# Reading a nanobody's interface with guanylate kinase

The target was a bacterial guanylate kinase.

Target sequence: MERRLATDTDDGLLLIISGPSGVGKTTITRGVERSVPDSVFSVSATTRAKTDADVEGVDYHFVSDEEFERMRAADAFLETAGVYGKKYGTPRAWVVEQLKRGRLVILEIDVQGAMQVKGKMPEAFAVFILPPTEEVLLQRLRERKRESEEQIQKRFAAATREIAQARECGVYDVFIVNEKLDEALREAVKRVQAERARRRGK

Starting nanobody: QLQLVESGGGLVQAGGSMRLSCAASGSISNYDEGWHRQAPGKQRELVAAIVDDSTDYDDSVKGRFTISRDNTKNTVYLQMNSLKVEDTAVYYCARPDHGNGTPQLYWGQGTQVTVSS

Co-folded model of the target and the binder:
């Protein structure tokens, strides 16, 4: 029989947060983590080389190409992606264990990663962060002032495509408009805690 | 704060050569970098990458393009030889943001390469 820690609960939840560049999704993600004491980020496995700046089991689980492929073939990942020939994946077993302990497990991933996770764990709670209007998104990108108008239009076009994909793919449970960051953060925490409470009554 | 600035693009005749540069600002050590391109109406595709001092190339550019790094200038180069009209695209450099989970890429602004017949 596994003993429960003081921070464990009965309301584990896998939370996916996605959103386009410039929408403030990372700030909201970190704010959720700070506001929910029983939250954890997943520690991914990777085939990239560990550096002196890395801490094994904290930054990543550093594995060989052979071990990564073995894990992939055994369906050990909720999602995987490649970046310049290096592979990254979210280990399923660890996530499941954290959920059994009642923890909020947070994945900040793009729409493609969210689709993979939902395909394997349909009970994941997926939140997409929106700007209030496309006009506001464009203005926020322009406020960075280090980029040409051509660069800004390219970033805007990419963000618009990601929003359309998020609406069409059907995996997101909640869309939260980030007009004011503090309000969007409170809404995200509220929706997460409400979903956990809803599931707890089962 | 990391910024990536591409330069060196422009107009070149088919069969010619061109070198693109990607300069990074800030204090950084050796790390992975890729060159990507996007032709009109096409998806952005990886062209060349330098990873752990190894290089990788898309089949369409093998033998013609060479990626290299100068750590003293914090700059990565893409030497493009024997250019073809189909190499016409906006070329972007990118570096991974290493941290928790799958890294997202930091992108440069892009530089236009136009190959005329």
């Amino acid at each position: 029989m596994e003993r429960r820690l003081a921070t464990d609960t009965d309301d584990g939840l896998l939370l996916i947060i996605s959103g386009p560049s410039g929408v403030g999704k990372t700030t909201i993600t970190r704010g959720v983590e700070r506001s929910v004491p029983d939250s954890v980020f997943s520690v991914s496995a990777t085939t990239r080389a560990k550096t002196d700046a890395d801490v094994e089991g904290v930054d990543y689980h550093f594995v060989s190409d052979e071990e990564f492929e073995r894990m992939r073939a055994a369906d050990a990942f909720l999602e995987t992606a490649g970046v310049y020939g290096k592979k990254y994946g979210t280990p399923r077993a660890w996530v499941v264990e954290q959920l059994k302990r009642g923890r909020l497990v947070i994945l900040e991933i793009d729409v493609q990663g969210a689709m993979q996770v939902k395909g394997k764990m349909p009970e994941a709670f997926a939140v997409f962060i929106l700007p209030p209007t496309e006009e506001v998104l464009l203005q926020r990108l322009r406020e960075r002032k280090r980029e040409s108008e051509e660069q800004i239009q390219k970033r805007f076009a990419a963000a618009t495509r990601e929003i359309a994909q998020a609406r069409e793919c059907g995996v997101y449970d909640v869309f939260i408009v980030n007009e004011k960051l503090d309000e969007a953060l409170r809404e995200a925490v509220k929706r997460v805690q409400a979903e956990r409470a809803r599931r707890r009554g089962k | 704060q990391l910024q990536l600035v591409e330069s060196g693009g422009g107009l070149v005749q088919a069969g010619g050569s061109m070198r693109l540069s990607c300069a990074a600002s800030g204090s950084i050590s050796n790390y992975d970098e890729g060159w990507h391109r996007q032709a009109p109406g096409k998806q952005r595709e990886l062209v060349a990458a330098i990873v752990d001092d190894s290089t990788d190339y898309d089949d369409s550019v093998k033998g013609r393009f060479t990626i290299s790094r100068d750590n003293t200038k914090n700059t990565v180069y893409l030497q493009m030889n024997s250019l073809k009209v189909e190499d016409t695209a906006v070329y972007y450099c990118a570096r991974p943001d290493h941290g928790n989970g799958t890294p997202q890429l930091y992108w440069g602004q892009g530089t236009q390469v136009t190959v005329s017949s």

All structures and binding outcomes here were computed, reflecting a model's assessment of the interface, and none was measured.

## Round 1: P96M/N100V

The double mutant P96M/N100V was predicted to bind more weakly than the starting design. In the nanobody's CDR3 loop, Pro96 had rested against the target's Val83 and Tyr84, and Asn100 against its Phe41. The variant could not be placed reliably on the target, so its contacts were unknown and neither mutation could be singled out. Both were dropped.

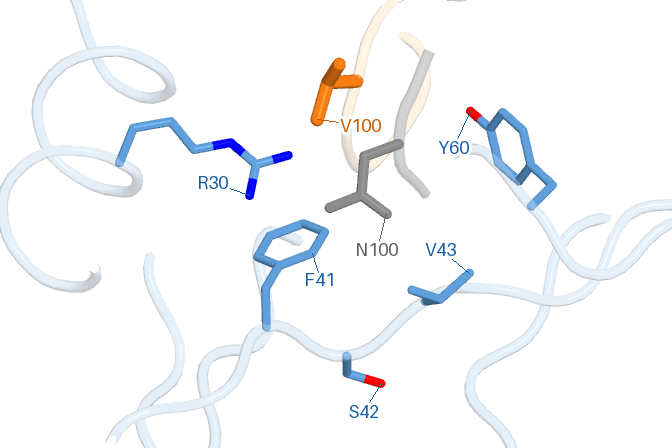
N100V near target Arg30, Phe41 and Tyr60, with the old side chain in gray, the new one in orange and target residues in blue. Throughout, dashed lines are the polar contacts of just the one model drawn; the text follows the consensus of the predictions, so the two can differ.

## Round 2: G101L

G101L, also in CDR3, gave a predicted loss against the starting design and was discarded. The backbone of Gly101 had hydrogen-bonded to target Tyr60, while the leucine variant had no dependable pose. Glycine fits tight spaces and adopts backbone angles that other residues resist, and either property may have mattered.

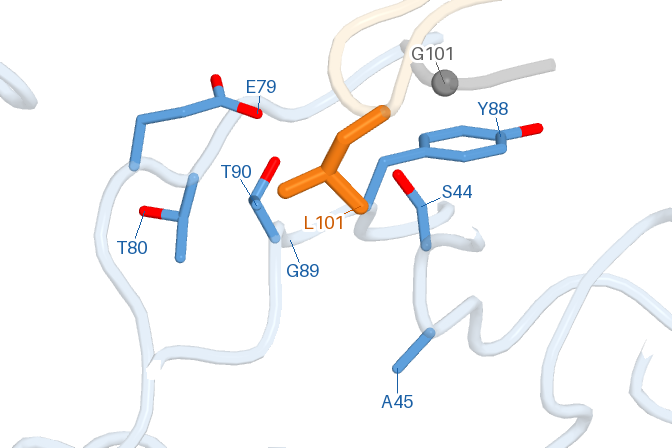
G101L laid onto the earlier design's pose, near target Ser44, Glu79 and Tyr88.

## Round 3: P103F

P103F was computed to be unfavorable, leaving the starting design in place. Pro103 in CDR3 had packed against Val83 and Tyr88, both on strands of the target. Phenylalanine is much larger and lacks proline's constraint on the backbone, but without a trustworthy pose the cause remained uncertain.

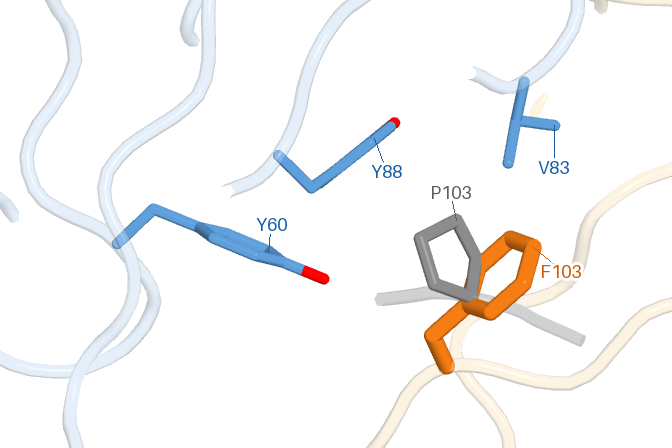
P103F laid onto the earlier design's pose, with target Tyr60, Val83 and Tyr88.

## Round 4: V51E/N100R

V51E/N100R brought a large predicted gain and became the best design so far. Arg100 in CDR3 kept asparagine's contact with target Phe41 and added salt bridges to the target's Glu33 and Glu108. Its long, positively charged side chain seemed well suited to reaching those acids, despite the like charge of target Arg30 nearby.

In CDR2, Val51 had packed against target Tyr84 and Lys86, which Glu51 only grazed. The nanobody also shifted, and its Thr102 lost contact with target Ala81. The salt bridges offered a plausible explanation for the gain, but neither mutation was tried alone.

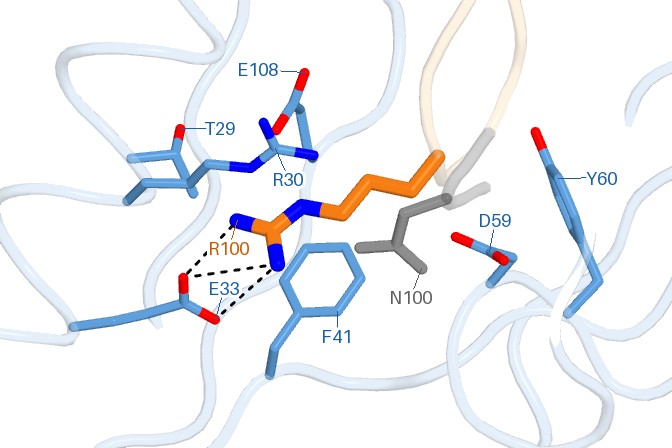
N100R among target residues including Arg30, Glu33, Phe41 and Glu108.

## Round 5: G101Y

Added to the round 4 design, G101Y was expected to reduce affinity sharply and was not kept. Gly101 had still offered its backbone hydrogen bond to target Tyr60, and the tyrosine variant found no convincing placement. Together with round 2, this suggested that this part of CDR3 could not accommodate a bulky side chain.

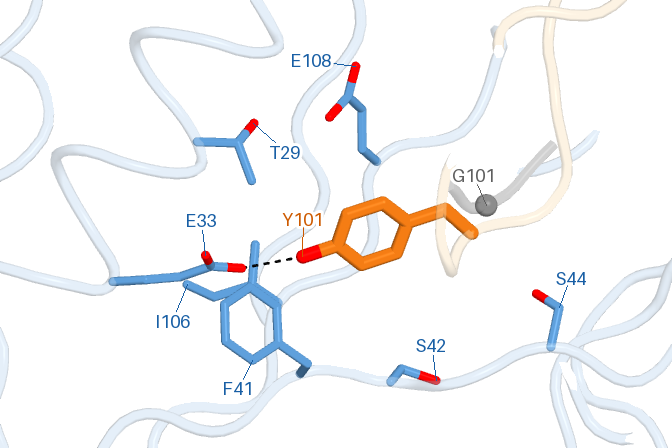
G101Y with target residues including Phe41, Ser44 and Glu108.

## Round 6: E33M

With E33M in CDR1, the nanobody was predicted to bind more tightly, and the mutation was carried forward. The nanobody's own Glu33 had only brushed target Tyr84, and Met33 did the same. Elsewhere, framework His36 gained packing against that tyrosine, while nanobody Gly34 lost its backbone hydrogen bond to it and nanobody Asp52 lost a salt bridge to target Lys86. This mixed exchange did not clearly explain the gain, which may have been indirect.

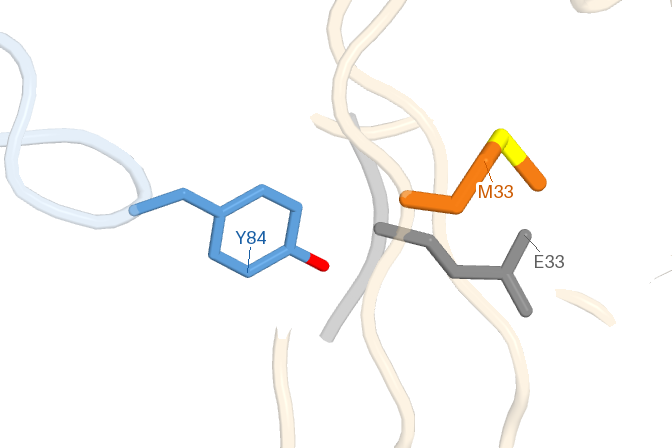
E33M beside target Tyr84.

## Round 7: T102H

T102H was expected to make a weaker binder than the round 6 design, so threonine stayed. In CDR3, Thr102 had lain against target Ile109 and Asp110, with a backbone-to-backbone hydrogen bond to target Glu108. Histidine kept that bond and the Ile109 contact, hydrogen-bonded to the target's Glu79 and Asp110, and packed against its Glu79 and Ala81.

Farther along the nanobody, however, Gln104 and Tyr106 lost their packing against target Ser21. The larger ring may have won its local contacts at the expense of the rest of the loop.

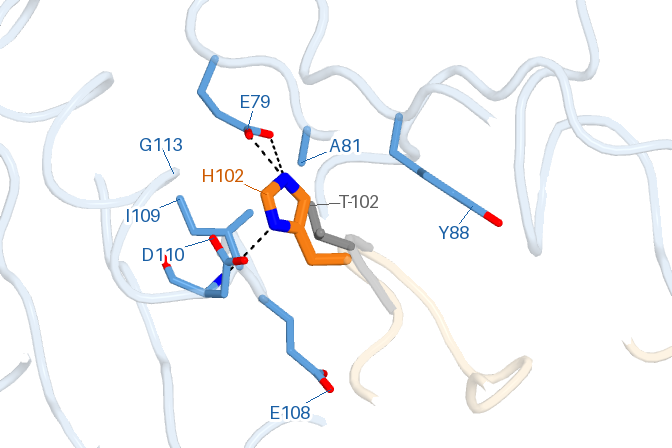
T102H with target Glu79, Ala81, Glu108, Ile109 and Asp110.

## Round 8: P96M

On its own, P96M produced a large predicted loss relative to the best design so far and was rejected. Pro96 had sat against target Val83 and Tyr84, and no reliable pose emerged with methionine. Since methionine is also nonpolar, proline's compact shape or its stiffening of CDR3 probably mattered more than hydrophobicity alone.

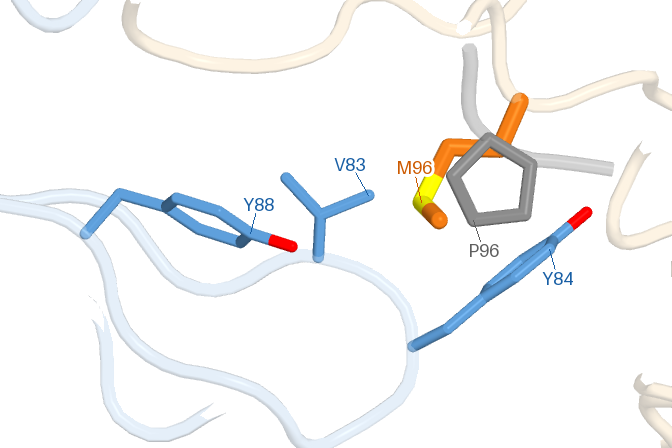
P96M near target Val83, Tyr84 and Tyr88.

## Round 9: T102S

T102S was computed to be unfavorable and was set aside. Serine still touched target Ile109 but gave up threonine's packing against Asp110 and its backbone bond to Glu108. Elsewhere in CDR3, Gly99 gained a backbone hydrogen bond to target Tyr60, while Leu105 lost its own to target Ser21. With both a larger and a smaller replacement faring worse, threonine's small, branched shape appeared to fit this spot.

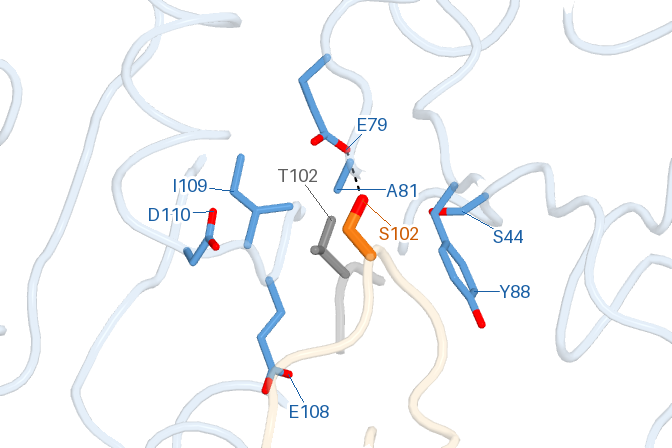
T102S with target residues including Glu108, Ile109 and Asp110.

## Round 10: A94V

The A94V variant was predicted to bind far more weakly, and the round 6 design stood. Ala94, at the base of CDR3, had made only glancing contact with target Tyr84. The valine variant's placement was too uncertain to interpret, though its extra bulk might have disturbed how the loop left the framework.

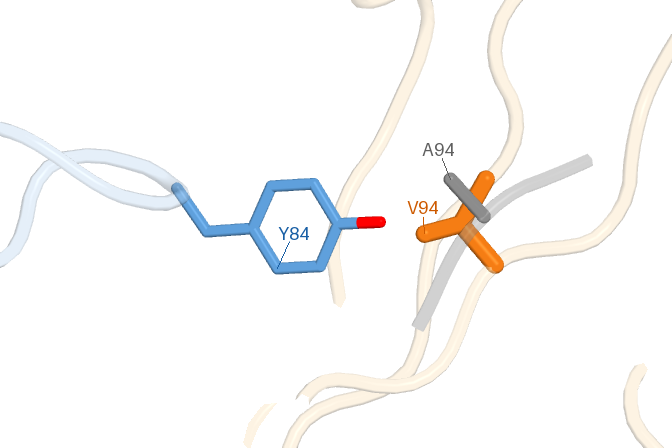
A94V beside target Tyr84.

## Round 11: E51T

E51T was expected to enhance affinity, and it joined E33M and N100R in the best design so far. By this stage, Glu51 in CDR2 had formed a salt bridge with target Lys86, whereas threonine scarcely reached the lysine. The contacts therefore did not account for the gain. One possibility was that the bridge had been worth little, since charged groups must shed some water to pair.

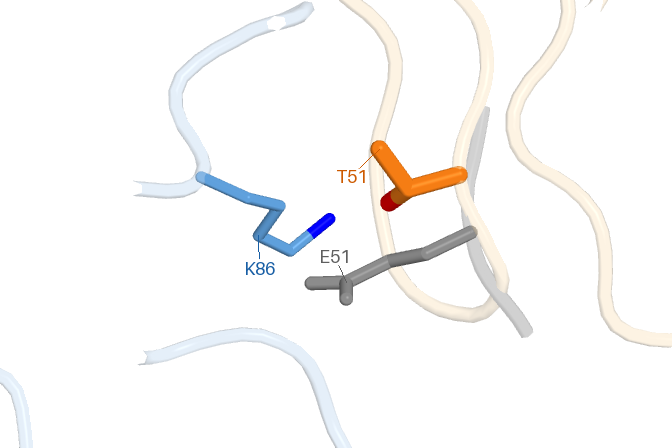
E51T beside target Lys86.

## Round 12: D97Y

Against the round 11 design, D97Y was computed to be strongly unfavorable and was dropped. Asp97 in CDR3 had hydrogen-bonded to target Ser21 and formed a salt bridge with target Lys25. The uncharged tyrosine held no lasting contact with the target.

Nanobody Arg100 also lost its packing against target Arg30, and Thr102 lost its hold on target Glu108 and Ile109. New contacts from nanobody Gln104 to target Lys25 and from framework Gln109 to target Gln151 apparently could not compensate. The small acid may have anchored much of the loop.

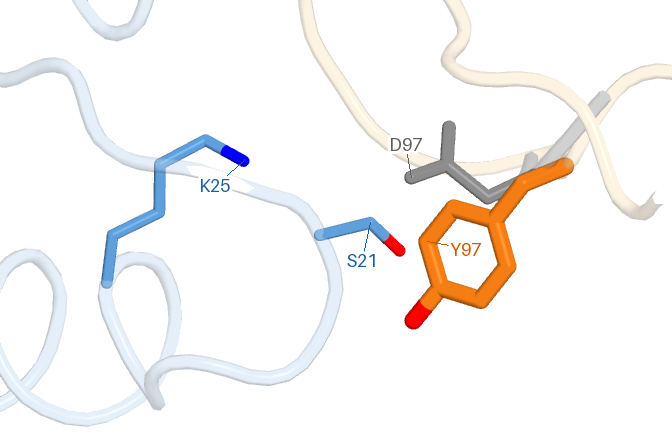
D97Y with target Ser21 and Lys25.

## Round 13: D32Y/T51Y

D32Y/T51Y was expected to be a much weaker binder, and neither mutation was retained. Asp32 in CDR1 had packed against target Tyr84 and formed a salt bridge with target Lys86. Tyr32 touched both but could not pair charges. In CDR2, Tyr51 traded threonine's faint contact with Lys86 for packing against the target's own Thr51.

The pose moved, and nanobody Gly34 and Ala94 gained backbone hydrogen bonds to target Tyr84 as His36 lost its hydrogen bond there. Nanobody Pro96 and Arg100 stopped packing against target Val83 and Arg30, respectively. The missing salt bridge may have contributed, but the mutations' effects could not be separated.

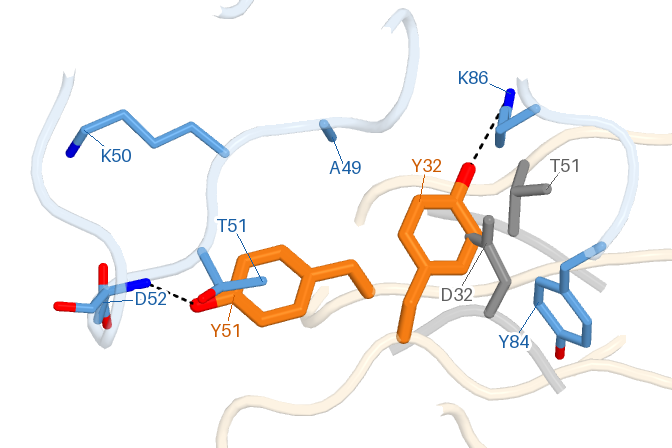
D32Y/T51Y with target residues including Thr51, Tyr84 and Lys86.

## Round 14: G101I/L105G

A large predicted loss followed G101I/L105G, leaving the best design so far unchanged. In CDR3, Gly101 had bonded to target Tyr60, while Leu105 had packed against target Tyr84 and made a backbone hydrogen bond to target Ser21. The variant could not be positioned with confidence. The result matched the earlier replacements of Gly101, although removing leucine's nonpolar side chain could also have hurt.

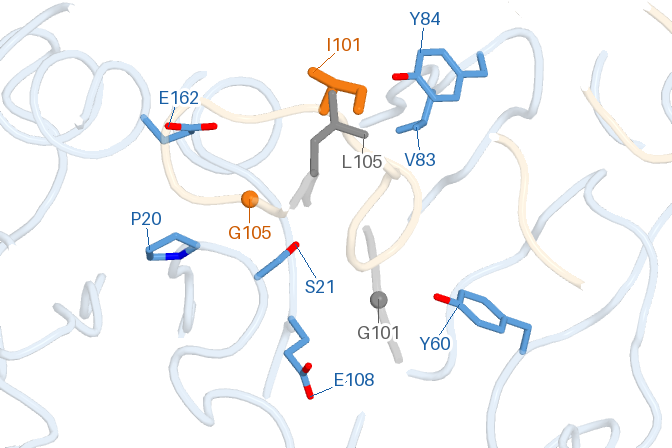
G101I/L105G laid onto the earlier design's pose, near target Ser21, Tyr60 and Tyr84.

## Round 15: P103V

P103V was predicted to bind much more weakly and was not adopted. Valine preserved proline's packing against target Val83 and Tyr88, but other CDR3 contacts gave way. Asp97 lost its salt bridge to target Lys25, and Arg100 lost both its bridge to target Glu108 and its packing against target Arg30. Alongside P103F, this suggested that the proline ring helped hold the loop in shape.

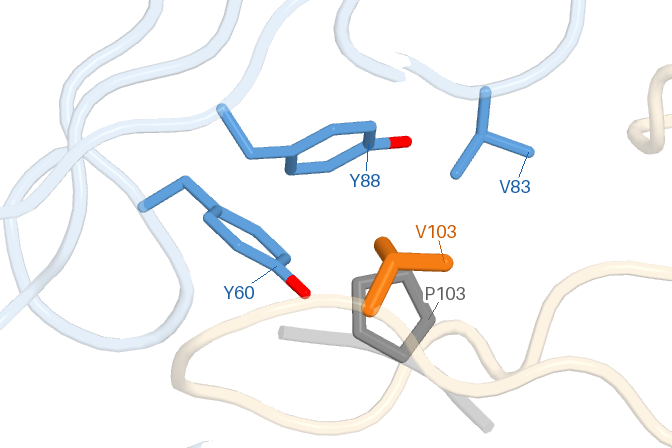
P103V with target Tyr60, Val83 and Tyr88.

## The final design

The overall best was the round 11 design, which carried E33M/V51T/N100R relative to the start and was predicted to bind far more tightly.

Final sequence: QLQLVESGGGLVQAGGSMRLSCAASGSISNYDMGWHRQAPGKQRELVAAITDDSTDYDDSVKGRFTISRDNTKNTVYLQMNSLKVEDTAVYYCARPDHGRGTPQLYWGQGTQVTVSS

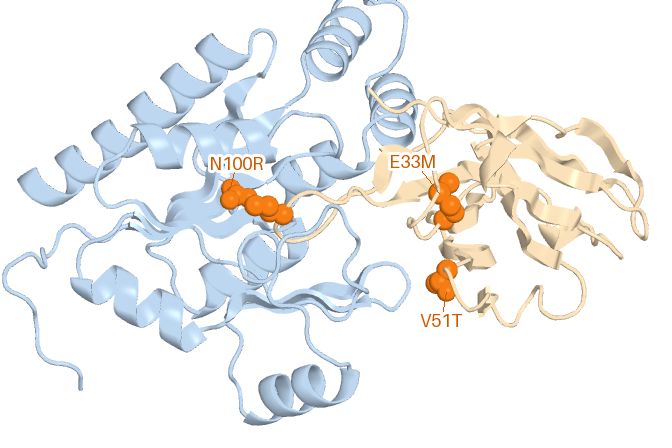
The final complex, with the target in pale blue, the nanobody in pale orange and the side chains changed by E33M/V51T/N100R as orange spheres.

## What this target wants from a binder

The predictions favored an interface carried mainly by CDR3, with charges matched to the target. That meant aspartate at 97 for target Ser21 and Lys25, and arginine at 100 for target Glu33, Glu108 and Phe41, although the arginine's effect was never isolated. Around them, the preferred residues were compact: alanine at 94, proline at 96 and 103, glycine at 101 and threonine at 102.

In the modelled complex, target Tyr84 was another focus, surrounded by nanobody Asp32, His36, Leu46, Ala49, Pro96 and Leu105, with Asp32 also pairing with target Lys86. Nearby, the predictions preferred uncharged methionine at nanobody position 33 and threonine at 51 over glutamate.

They disfavored adding bulk at 94 or 101, resizing Thr102, replacing either CDR3 proline, and trading the charge of Asp97 for an aromatic ring. Keeping or adding local contacts was not enough when the rest of CDR3 lost some of its own.